Nanobody mutations against a Dehalococcoides XRE family regulator

The target is an XRE family transcriptional regulator from Dehalococcoides, possibly just one domain of it. The binder is a 113-residue nanobody.

Target sequence: MSANATIVVMNNITVANNLLSALINLQDDLKLSNTAFAAKLGINRQLWQMTKSGIRPIHLTILKAVIRNFPQLIPEVIVHMSIKDGNETN

Starting nanobody: DVQLQASGGGSVQAGGSLRLSCVASQNIASFLIYGWYRQVPGSQRERVALIEGDDAQYAGSVEGRFTISRDNAKNSIYLQMNNLKPEDSAVYYCRARAASAYWGQGTQVTVSS

Predicted complex (target, then binder):
Amino acid sequence: MSANATIVVMNNITVANNLLSALINLQDDLKLSNTAFAAKLGINRQLWQMTKSGIRPIHLTILKAVIRNFPQLIPEVIVHMSIKDGNETN
Amino acid sequence: DVQLQASGGGSVQAGGSLRLSCVASQNIASFLIYGWYRQVPGSQRERVALIEGDDAQYAGSVEGRFTISRDNAKNSIYLQMNNLKPEDSAVYYCRARAASAYWGQGTQVTVSS
């Protein structure tokens, strides 16, 4: 039941709303199963599935994994970590 | 703002070759994924090739004939297209992704029988 987030295309740009959506979009672009994407991050599949479903907030284990495996997303991790609890920017 | 400029399109006979280039206005090393997509009028864009790190993926219809590559020093992404067929005729677009994705303007490829 992953609604393909309506992608706002403005001047040839597809915008991610937050770190989680950026990771989901990355998984979709790579056409990777939850198992394969979790393996690419070096994390437990269940942890990724629970994070993706919104059951749990993004765990530090995932943040470390993103920094290690997708360093180009470090600015997005920093933005994520700078948001106060209970407030998320689109 | 990131801008991608695709070039190298043109007309070629079936069986021929073309090489597409996509030059970025910013350092392409800052992206995770680079891709080439194509579109014919009235259809959705389809992914032709994608490269992440050293790992390349291809649409089944082009596998073995097309090769995606990148050259970080030249801020460029390439698509080598060999053994071209009339069904490869389309507008080709390059794409780069990190958190967000950016599209180049298209370059027309026309393959005549």
């Amino acid at each position: 039941m992953s609604a393909n987030a309506t992608i706002v295309v403005m001047n040839n740009i597809t915008v991610a709303n937050n770190l989680l959506s950026a990771l989901i979009n990355l998984q979709d672009d790579l056409k990777l199963s939850n198992t394969a994407f979790a393996a690419k991050l070096g994390i437990n599949r269940q942890l990724w599935q629970m994070t993706k479903s919104g059951i749990r907030p993004i765990h530090l284990t995932i943040l470390k994994a993103v920094i290690r495996n997708f360093p180009q997303l470090i600015p997005e991790v920093i933005v994520h970590m700078s948001i106060k609890d209970g407030n998320e920017t689109n | 703002d990131v801008q991608l400029q695709a070039s190298g399109g043109g007309s070629v006979q079936a069986g021929g070759s073309l090489r597409l280039s996509c030059v970025a206005s910013q350092n392409i090393a800052s992206f995770l994924i680079y891709g080439w997509y194509r579109q014919v009028p009235g259809s959705q864009r389809e992914r032709v090739a994608l490269i992440e790190g050293d790992d390349a993926q291809y649409a089944g219809s082009v596998e073995g004939r097309f090769t995606i590559s990148r050259d970080n020093a030249k801020n460029s992404i390439y698509l080598q297209m060999n053994n071209l067929k009339p069904e490869d005729s389309a507008v080709y677009y390059c794409r780069a992704r990190a958190a967000s994705a950016y599209w180049g303007q298209g370059t027309q490829v026309t393959v005549s029988s």

The site on the target comprises helical residues Ala22, Asn25, Leu26, Asp29, Leu30, Lys40 and Glu76, with loop residues Lys31, Phe70, Gln72 and Leu73. All structures and binding effects here are computed, and none has been tested experimentally.

Residues are numbered sequentially along each chain, not by an antibody scheme. Every mutation is in the nanobody, whose binding loops are CDR1, CDR2 and CDR3. Each mutant is made from the running best and compared with it, beginning with the starting design.

1. Problem: Rank p.Leu32Gln against the running best: which is predicted to bind more strongly? Solution: The running best, by a wide margin. Leu32 in CDR1 nestles against target Leu26, Phe70, Gln72 and Leu73, a largely hydrophobic patch. With glutamine there, the nanobody has no reliable modeled placement. A polar amide probably pays to shed its water and gains little from these neighbors.

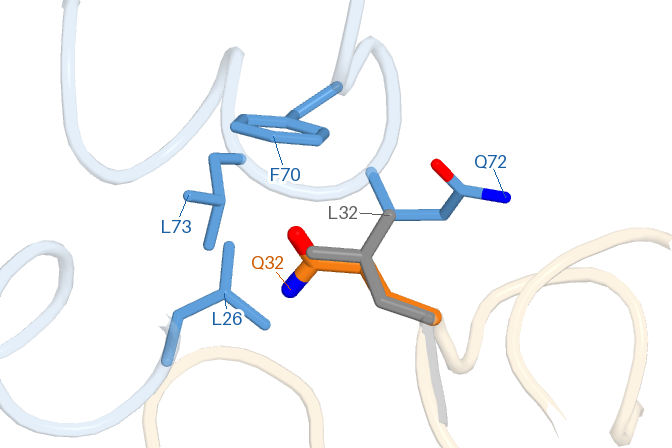
The p.Leu32Gln mutant is overlaid on the earlier pose by target Leu26, Phe70, Gln72 and Leu73, with the old side chain gray, the new one orange and target residues blue. These views use one predicted model apiece and draw its polar contacts as dashes; a bond that most other predictions lack is treated as absent in the text.

2. Problem: Does p.Glu52Asp/p.Asp54Gly/p.Gln57Ile/p.Ser100Arg improve the modeled fit at the interface? Solution: No, predicted binding worsens sharply. In CDR2, Glu52 rests on target Leu30 and forms a salt bridge with target Lys40, Gln57 hydrogen-bonds to the Leu30 backbone, and Asp54 has no stable contact. Ser100 in CDR3 only grazes the target. Aspartate has less reach and isoleucine has no side-chain hydrogen-bond donor, but the mutant's placement is uncertain and no single mutation can be blamed.

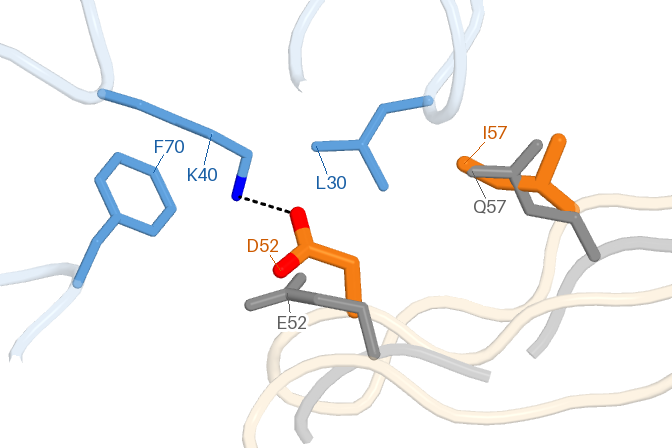
Mutations p.Glu52Asp and p.Gln57Ile appear with target Leu30, Lys40 and Phe70.

3. Problem: Going by the predictions, should p.Leu32Thr/p.Leu50Phe/p.Ser100Leu be avoided? Solution: Yes, predicted binding drops steeply. Threonine offers the hydrophobic patch a smaller, more polar side chain than Leu32. Leu50 in CDR2, which brushes target Asp29 and Leu30, becomes bulkier, as does Ser100. No dependable pose emerges. Polarity at position 32 is a plausible cause, as in mutant 1, though it is not isolated here.

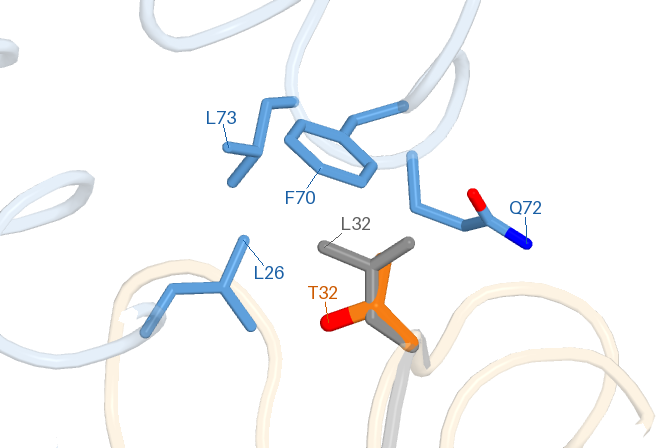
Overlaid on the earlier pose, p.Leu32Thr is shown with target Leu26, Phe70, Gln72 and Leu73.

4. Problem: Is p.Leu32Ile/p.Ile33Phe/p.Arg97Lys/p.Tyr102Asn expected to bind more tightly than the running best? Solution: No, it is predicted to be far weaker. Beside Leu32, Ile33 contacts target Leu26 and Leu30. In CDR3, Arg97 lies along target Asn25, Leu26 and Asp29 and pairs with the aspartate's charge, while Tyr102 leans on target Ile13. Lysine keeps the charge but lacks arginine's flat guanidinium group, and the other mutations reshape packing surfaces. With no trustworthy pose, their effects cannot be separated.

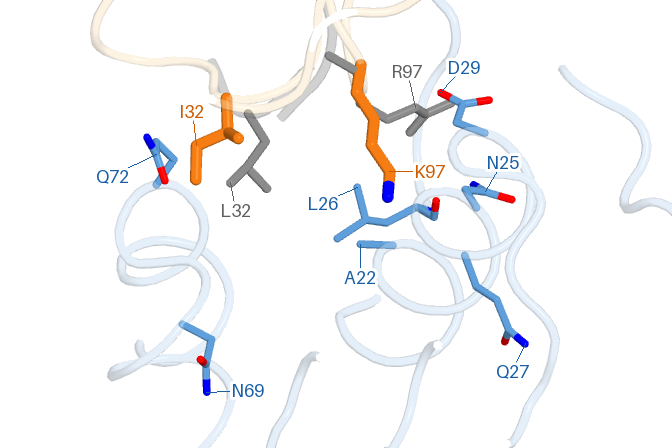
Mutations p.Leu32Ile and p.Arg97Lys are overlaid on the earlier pose near target Asn25, Leu26, Asp29 and Gln72.

5. Problem: Rank p.Ala98Pro against the running best: which has the stronger predicted binding? Solution: The running best is far ahead. Ala98 in CDR3 only skims target Leu73, so its contacts do not explain why the mutant lacks a convincing pose. Proline restricts the backbone and removes an amide hydrogen, which may distort the loop that presents neighboring Arg97.

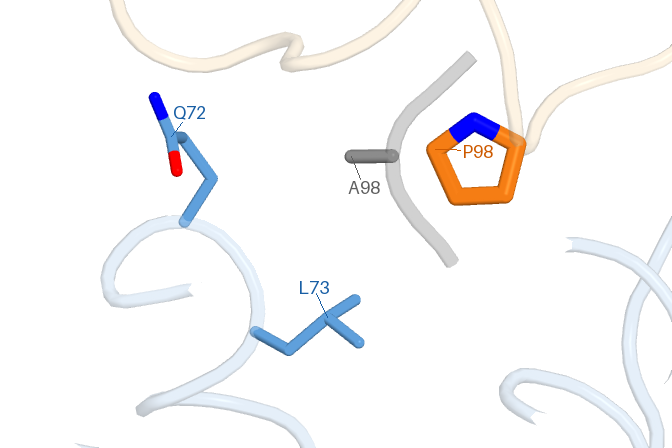
The p.Ala98Pro mutant is superimposed on the earlier pose beside target Gln72 and Leu73.

6. Problem: Does p.Ser100Asp/p.Ala101Ser/p.Tyr102Arg improve modeled complementarity? Solution: No, predicted binding is much worse. This CDR3 stretch runs beside the target's N-terminal segment: Ser100 grazes Thr14, Val15 and Ala16, Ala101 makes a backbone hydrogen bond with Thr14, and Tyr102 sits against Ile13. Added charge and polarity may suit these uncharged neighbors poorly, but the mutant cannot be placed well enough to tell.

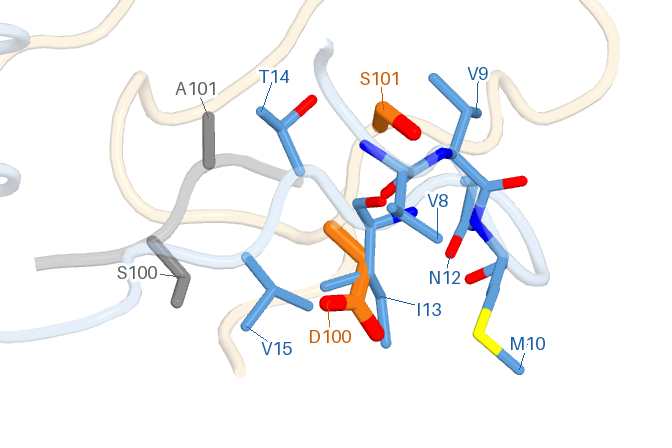
Mutations p.Ala101Ser and p.Ser100Asp are overlaid on the earlier pose near target Asn12, Ile13, Thr14 and Val15.

7. Problem: On the modeling, should p.Asp55Glu be avoided? Solution: Not necessarily; it is predicted to be about neutral. Position 55 in CDR2 makes no lasting target contact with either side chain, so the extra methylene adds nothing in this pose. The starting design remains the running best.

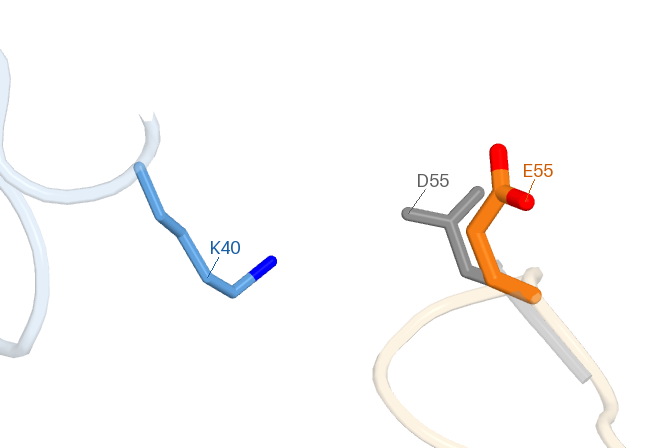
Mutation p.Asp55Glu is shown with target Lys40.

8. Problem: Is p.Ser30Lys/p.Ile33Val/p.Ala98Val predicted to bind more tightly than the running best? Solution: No, predicted binding is much weaker. Ser30 in CDR1 lightly touches target Gln72, as Ala98 does target Leu73, and both grow larger. Valine at 33 trims a side chain that contacts target Leu26 and Leu30. Lost packing or a strained CDR3 could contribute, but there is no reliable pose to check.

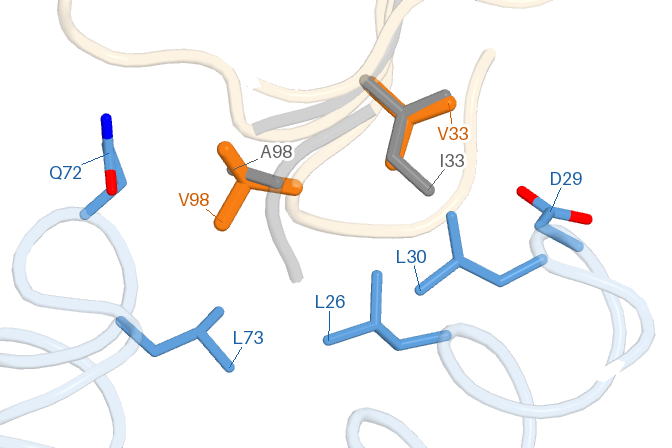
Overlaid on the earlier pose, p.Ile33Val and p.Ala98Val appear with target Leu26, Asp29, Leu30, Gln72 and Leu73.

9. Problem: Rank p.Leu32Ile against the running best: which is expected to bind more strongly? Solution: The mutant is predicted to be stronger and becomes the running best. Like leucine, Ile32 contacts target Leu26, Phe70, Gln72 and Leu73, but the pose shifts and nanobody Glu52 now also packs against target Lys40. Isoleucine stays hydrophobic while branching closer to the backbone, which may seat the nanobody better. This mutation alone therefore does not account for mutant 4's decline.

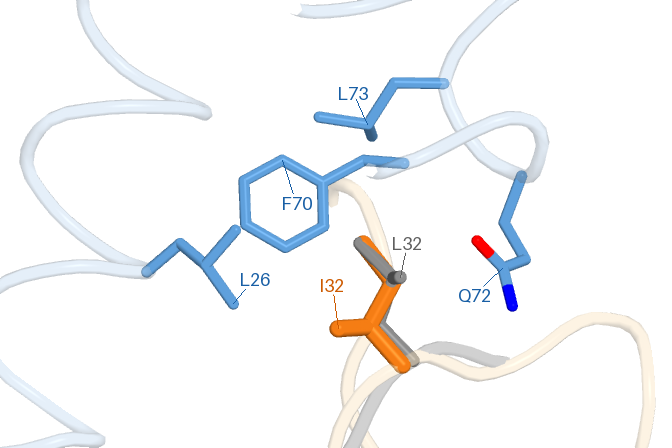
Mutation p.Leu32Ile is shown among target Leu26, Phe70, Gln72 and Leu73.

10. Problem: Does p.Ala101Tyr improve the modeled fit with the target? Solution: No, predicted binding falls greatly. In the current pose, Ala101 in CDR3 has only a glancing contact with target Asn12, and the mutant has no dependable placement. A large ring may crowd the interface or disturb the loop, though the contacts do not establish this.

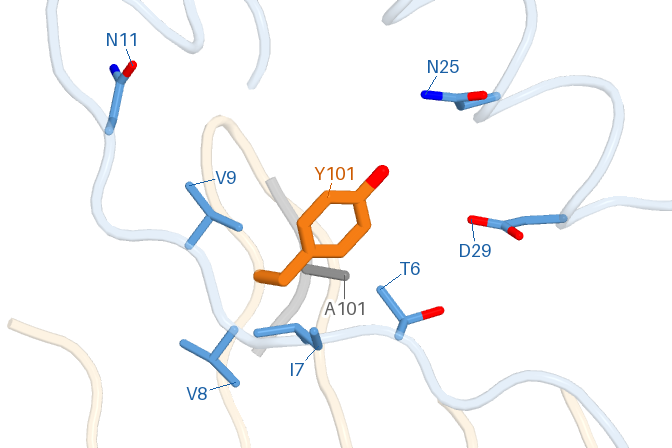
Mutation p.Ala101Tyr appears with target residues including Val8, Val9, Asn11, Asn25 and Asp29.

11. Problem: Do the predictions argue for avoiding p.Ser30Asp/p.Tyr34Leu/p.Glu52Phe/p.Ser100Arg? Solution: No, it boosts predicted binding, and all four mutations enter the running best. Phe52 gives up the salt bridge to target Lys40 but still packs against Leu30 and Lys40, and also reaches target Phe70. The pose shifts, bringing nanobody Ile33 against target Asp29. Asp30 still just brushes target Gln72, CDR1 position 34 stays out of steady contact, and position 100 now grazes target Asn17 instead of Val15 and Ala16. An aromatic ring extending the hydrophobic interface is an attractive explanation, although its contribution is not isolated.

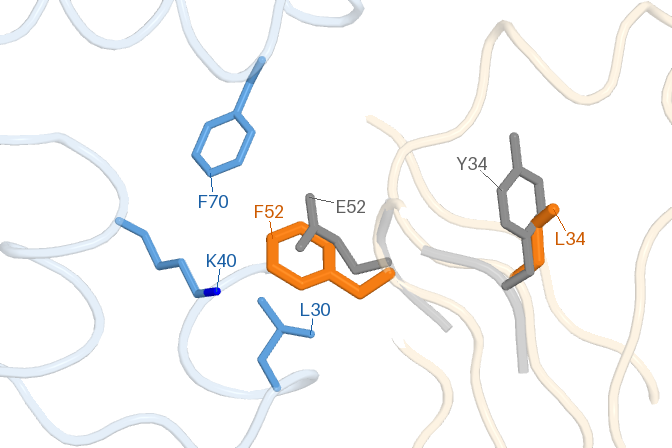
Mutations p.Glu52Phe and p.Tyr34Leu are shown with target Leu30, Lys40 and Phe70.

12. Problem: Is p.Ile33Tyr/p.Asp55Phe/p.Arg95Tyr/p.Arg97Tyr expected to bind more tightly than the running best? Solution: No, it is predicted to be much weaker. Arg95 and Arg97 in CDR3 both form salt bridges with target Asp29, which tyrosines cannot do. Rings also replace Ile33, packed against target Leu26, Asp29 and Leu30, and Asp55, which now skims target Lys40. Lost charge pairing and added bulk could both explain why no credible pose is found.

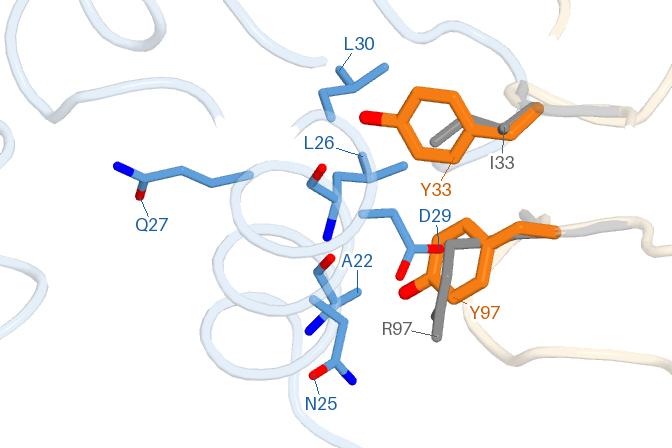
Mutations p.Ile33Tyr and p.Arg97Tyr are superimposed on the earlier pose near target Asn25, Leu26, Asp29 and Leu30.

13. Problem: Rank p.Ile28Leu/p.Ala29Asp/p.Asp55Glu against the running best: which is predicted to bind more strongly? Solution: The mutant comes out ahead in predicted binding, and all three mutations are carried forward. In CDR1, position 28 stays out of steady contact and position 29 keeps its backbone hydrogen bond to target Gln72. Glu55 forms a salt bridge with target Lys40, which Asp55 only skimmed. The same mutation was neutral in mutant 7; its longer reach may matter now that the pose has moved and Glu52 no longer pairs with that lysine. The CDR1 mutations may also contribute.

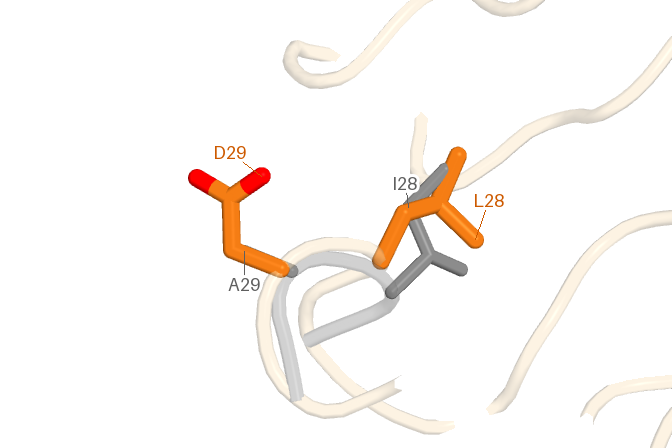
Mutations p.Ala29Asp and p.Ile28Leu are shown, with no target residue near enough to draw.

14. Problem: Does p.Arg97His improve modeled complementarity? Solution: No, predicted binding worsens greatly, and the pose becomes unreliable. Histidine is shorter and mostly uncharged at neutral pH, so it probably replaces neither Arg97's salt bridge to target Asp29 nor its packing along target Asn25 and Leu26. Lysine and tyrosine also fared badly here, though only alongside other mutations.

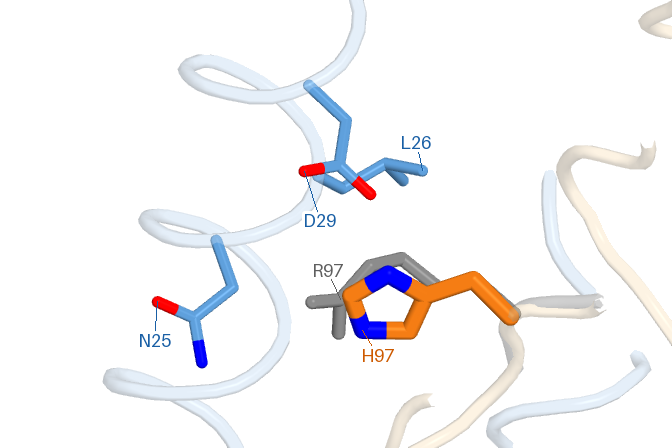
Overlaid on the earlier pose, p.Arg97His appears with target Asn25, Leu26 and Asp29.

15. Problem: Judging by the models, should p.Arg95Ser be avoided? Solution: Yes, predicted binding drops sharply and no clear placement survives. Serine is too short and lacks the charge to reproduce Arg95's salt bridge with target Asp29. Arg97 is still present, which suggests that one arginine cannot cover for the other.

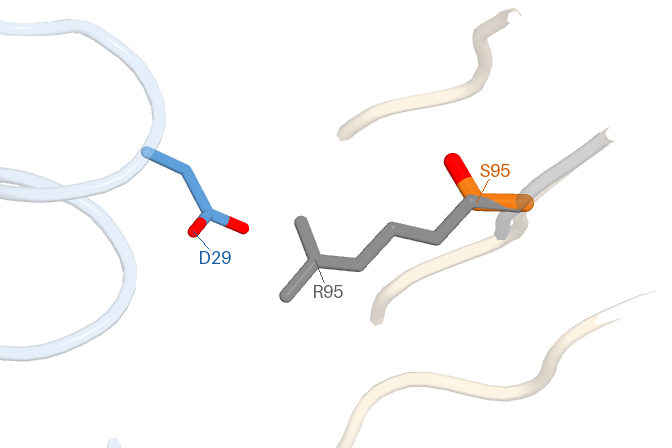
The p.Arg95Ser mutant is overlaid on the earlier pose beside target Asp29.

16. Problem: Is p.Ala56Leu predicted to bind more tightly than the running best? Solution: No, predicted binding is essentially unchanged. Neither side chain at this CDR2 position makes a stable target contact. Nanobody Leu50 loses its packing against target Leu30, with little apparent effect. The mutation is not kept.

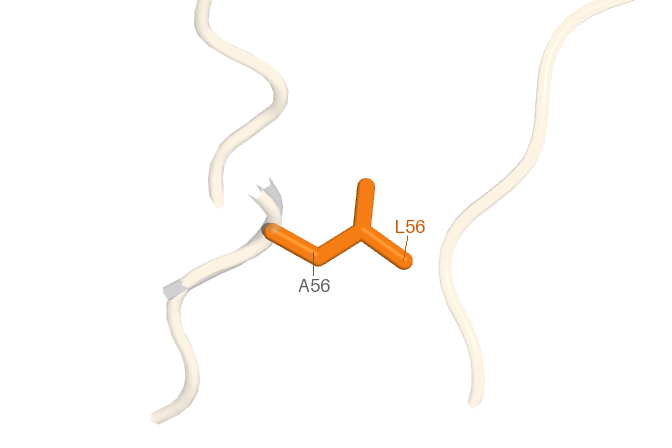
Mutation p.Ala56Leu is shown, with no target residue within drawing range.

The overall best is mutant 13, which carries p.Ile28Leu/p.Ala29Asp/p.Ser30Asp/p.Leu32Ile/p.Tyr34Leu/p.Glu52Phe/p.Asp55Glu/p.Ser100Arg. It is predicted to bind far better than the starting design, and its interface is modeled with confidence.

Final nanobody: DVQLQASGGGSVQAGGSLRLSCVASQNLDDFIILGWYRQVPGSQRERVALIFGDEAQYAGSVEGRFTISRDNAKNSIYLQMNNLKPEDSAVYYCRARAARAYWGQGTQVTVSS

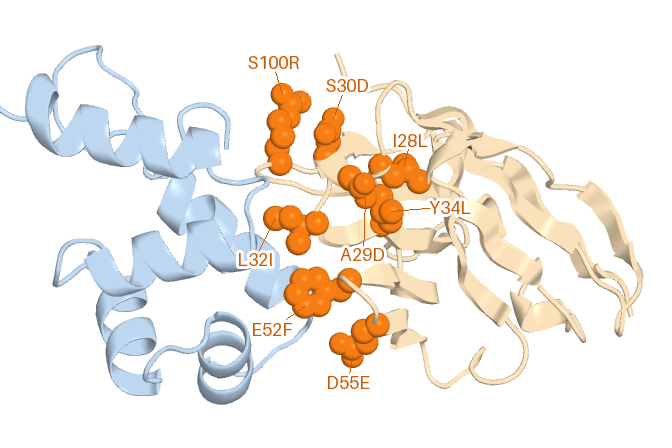
The final complex shows the target in pale blue, the nanobody in pale orange and side chains that differ from the start as orange spheres.

The predictions favor a binder that covers the target's hydrophobic patch of Leu26, Leu30, Phe70 and Leu73. Isoleucine at nanobody position 32 is preferred to leucine, supported by Ile33, Leu50 and an aromatic Phe52. They also favor arginine at both 95 and 97 to meet target Asp29 and, more tentatively, glutamate at 55 to reach target Lys40. Around this core, the backbones of nanobody Asp29 and Phe31 hydrogen-bond to target Gln72, framework Arg47 hydrogen-bonds to the backbone of target Asp29 despite lying near the like charge of target Lys31, and nanobody Ala99 rests on target Glu76.

The predictions disfavor a polar side chain at 32, loss of either CDR3 arginine, proline at 98 and tyrosine at 101. Resizing Ile33 also looks risky, although it is tried only in combination with other mutations.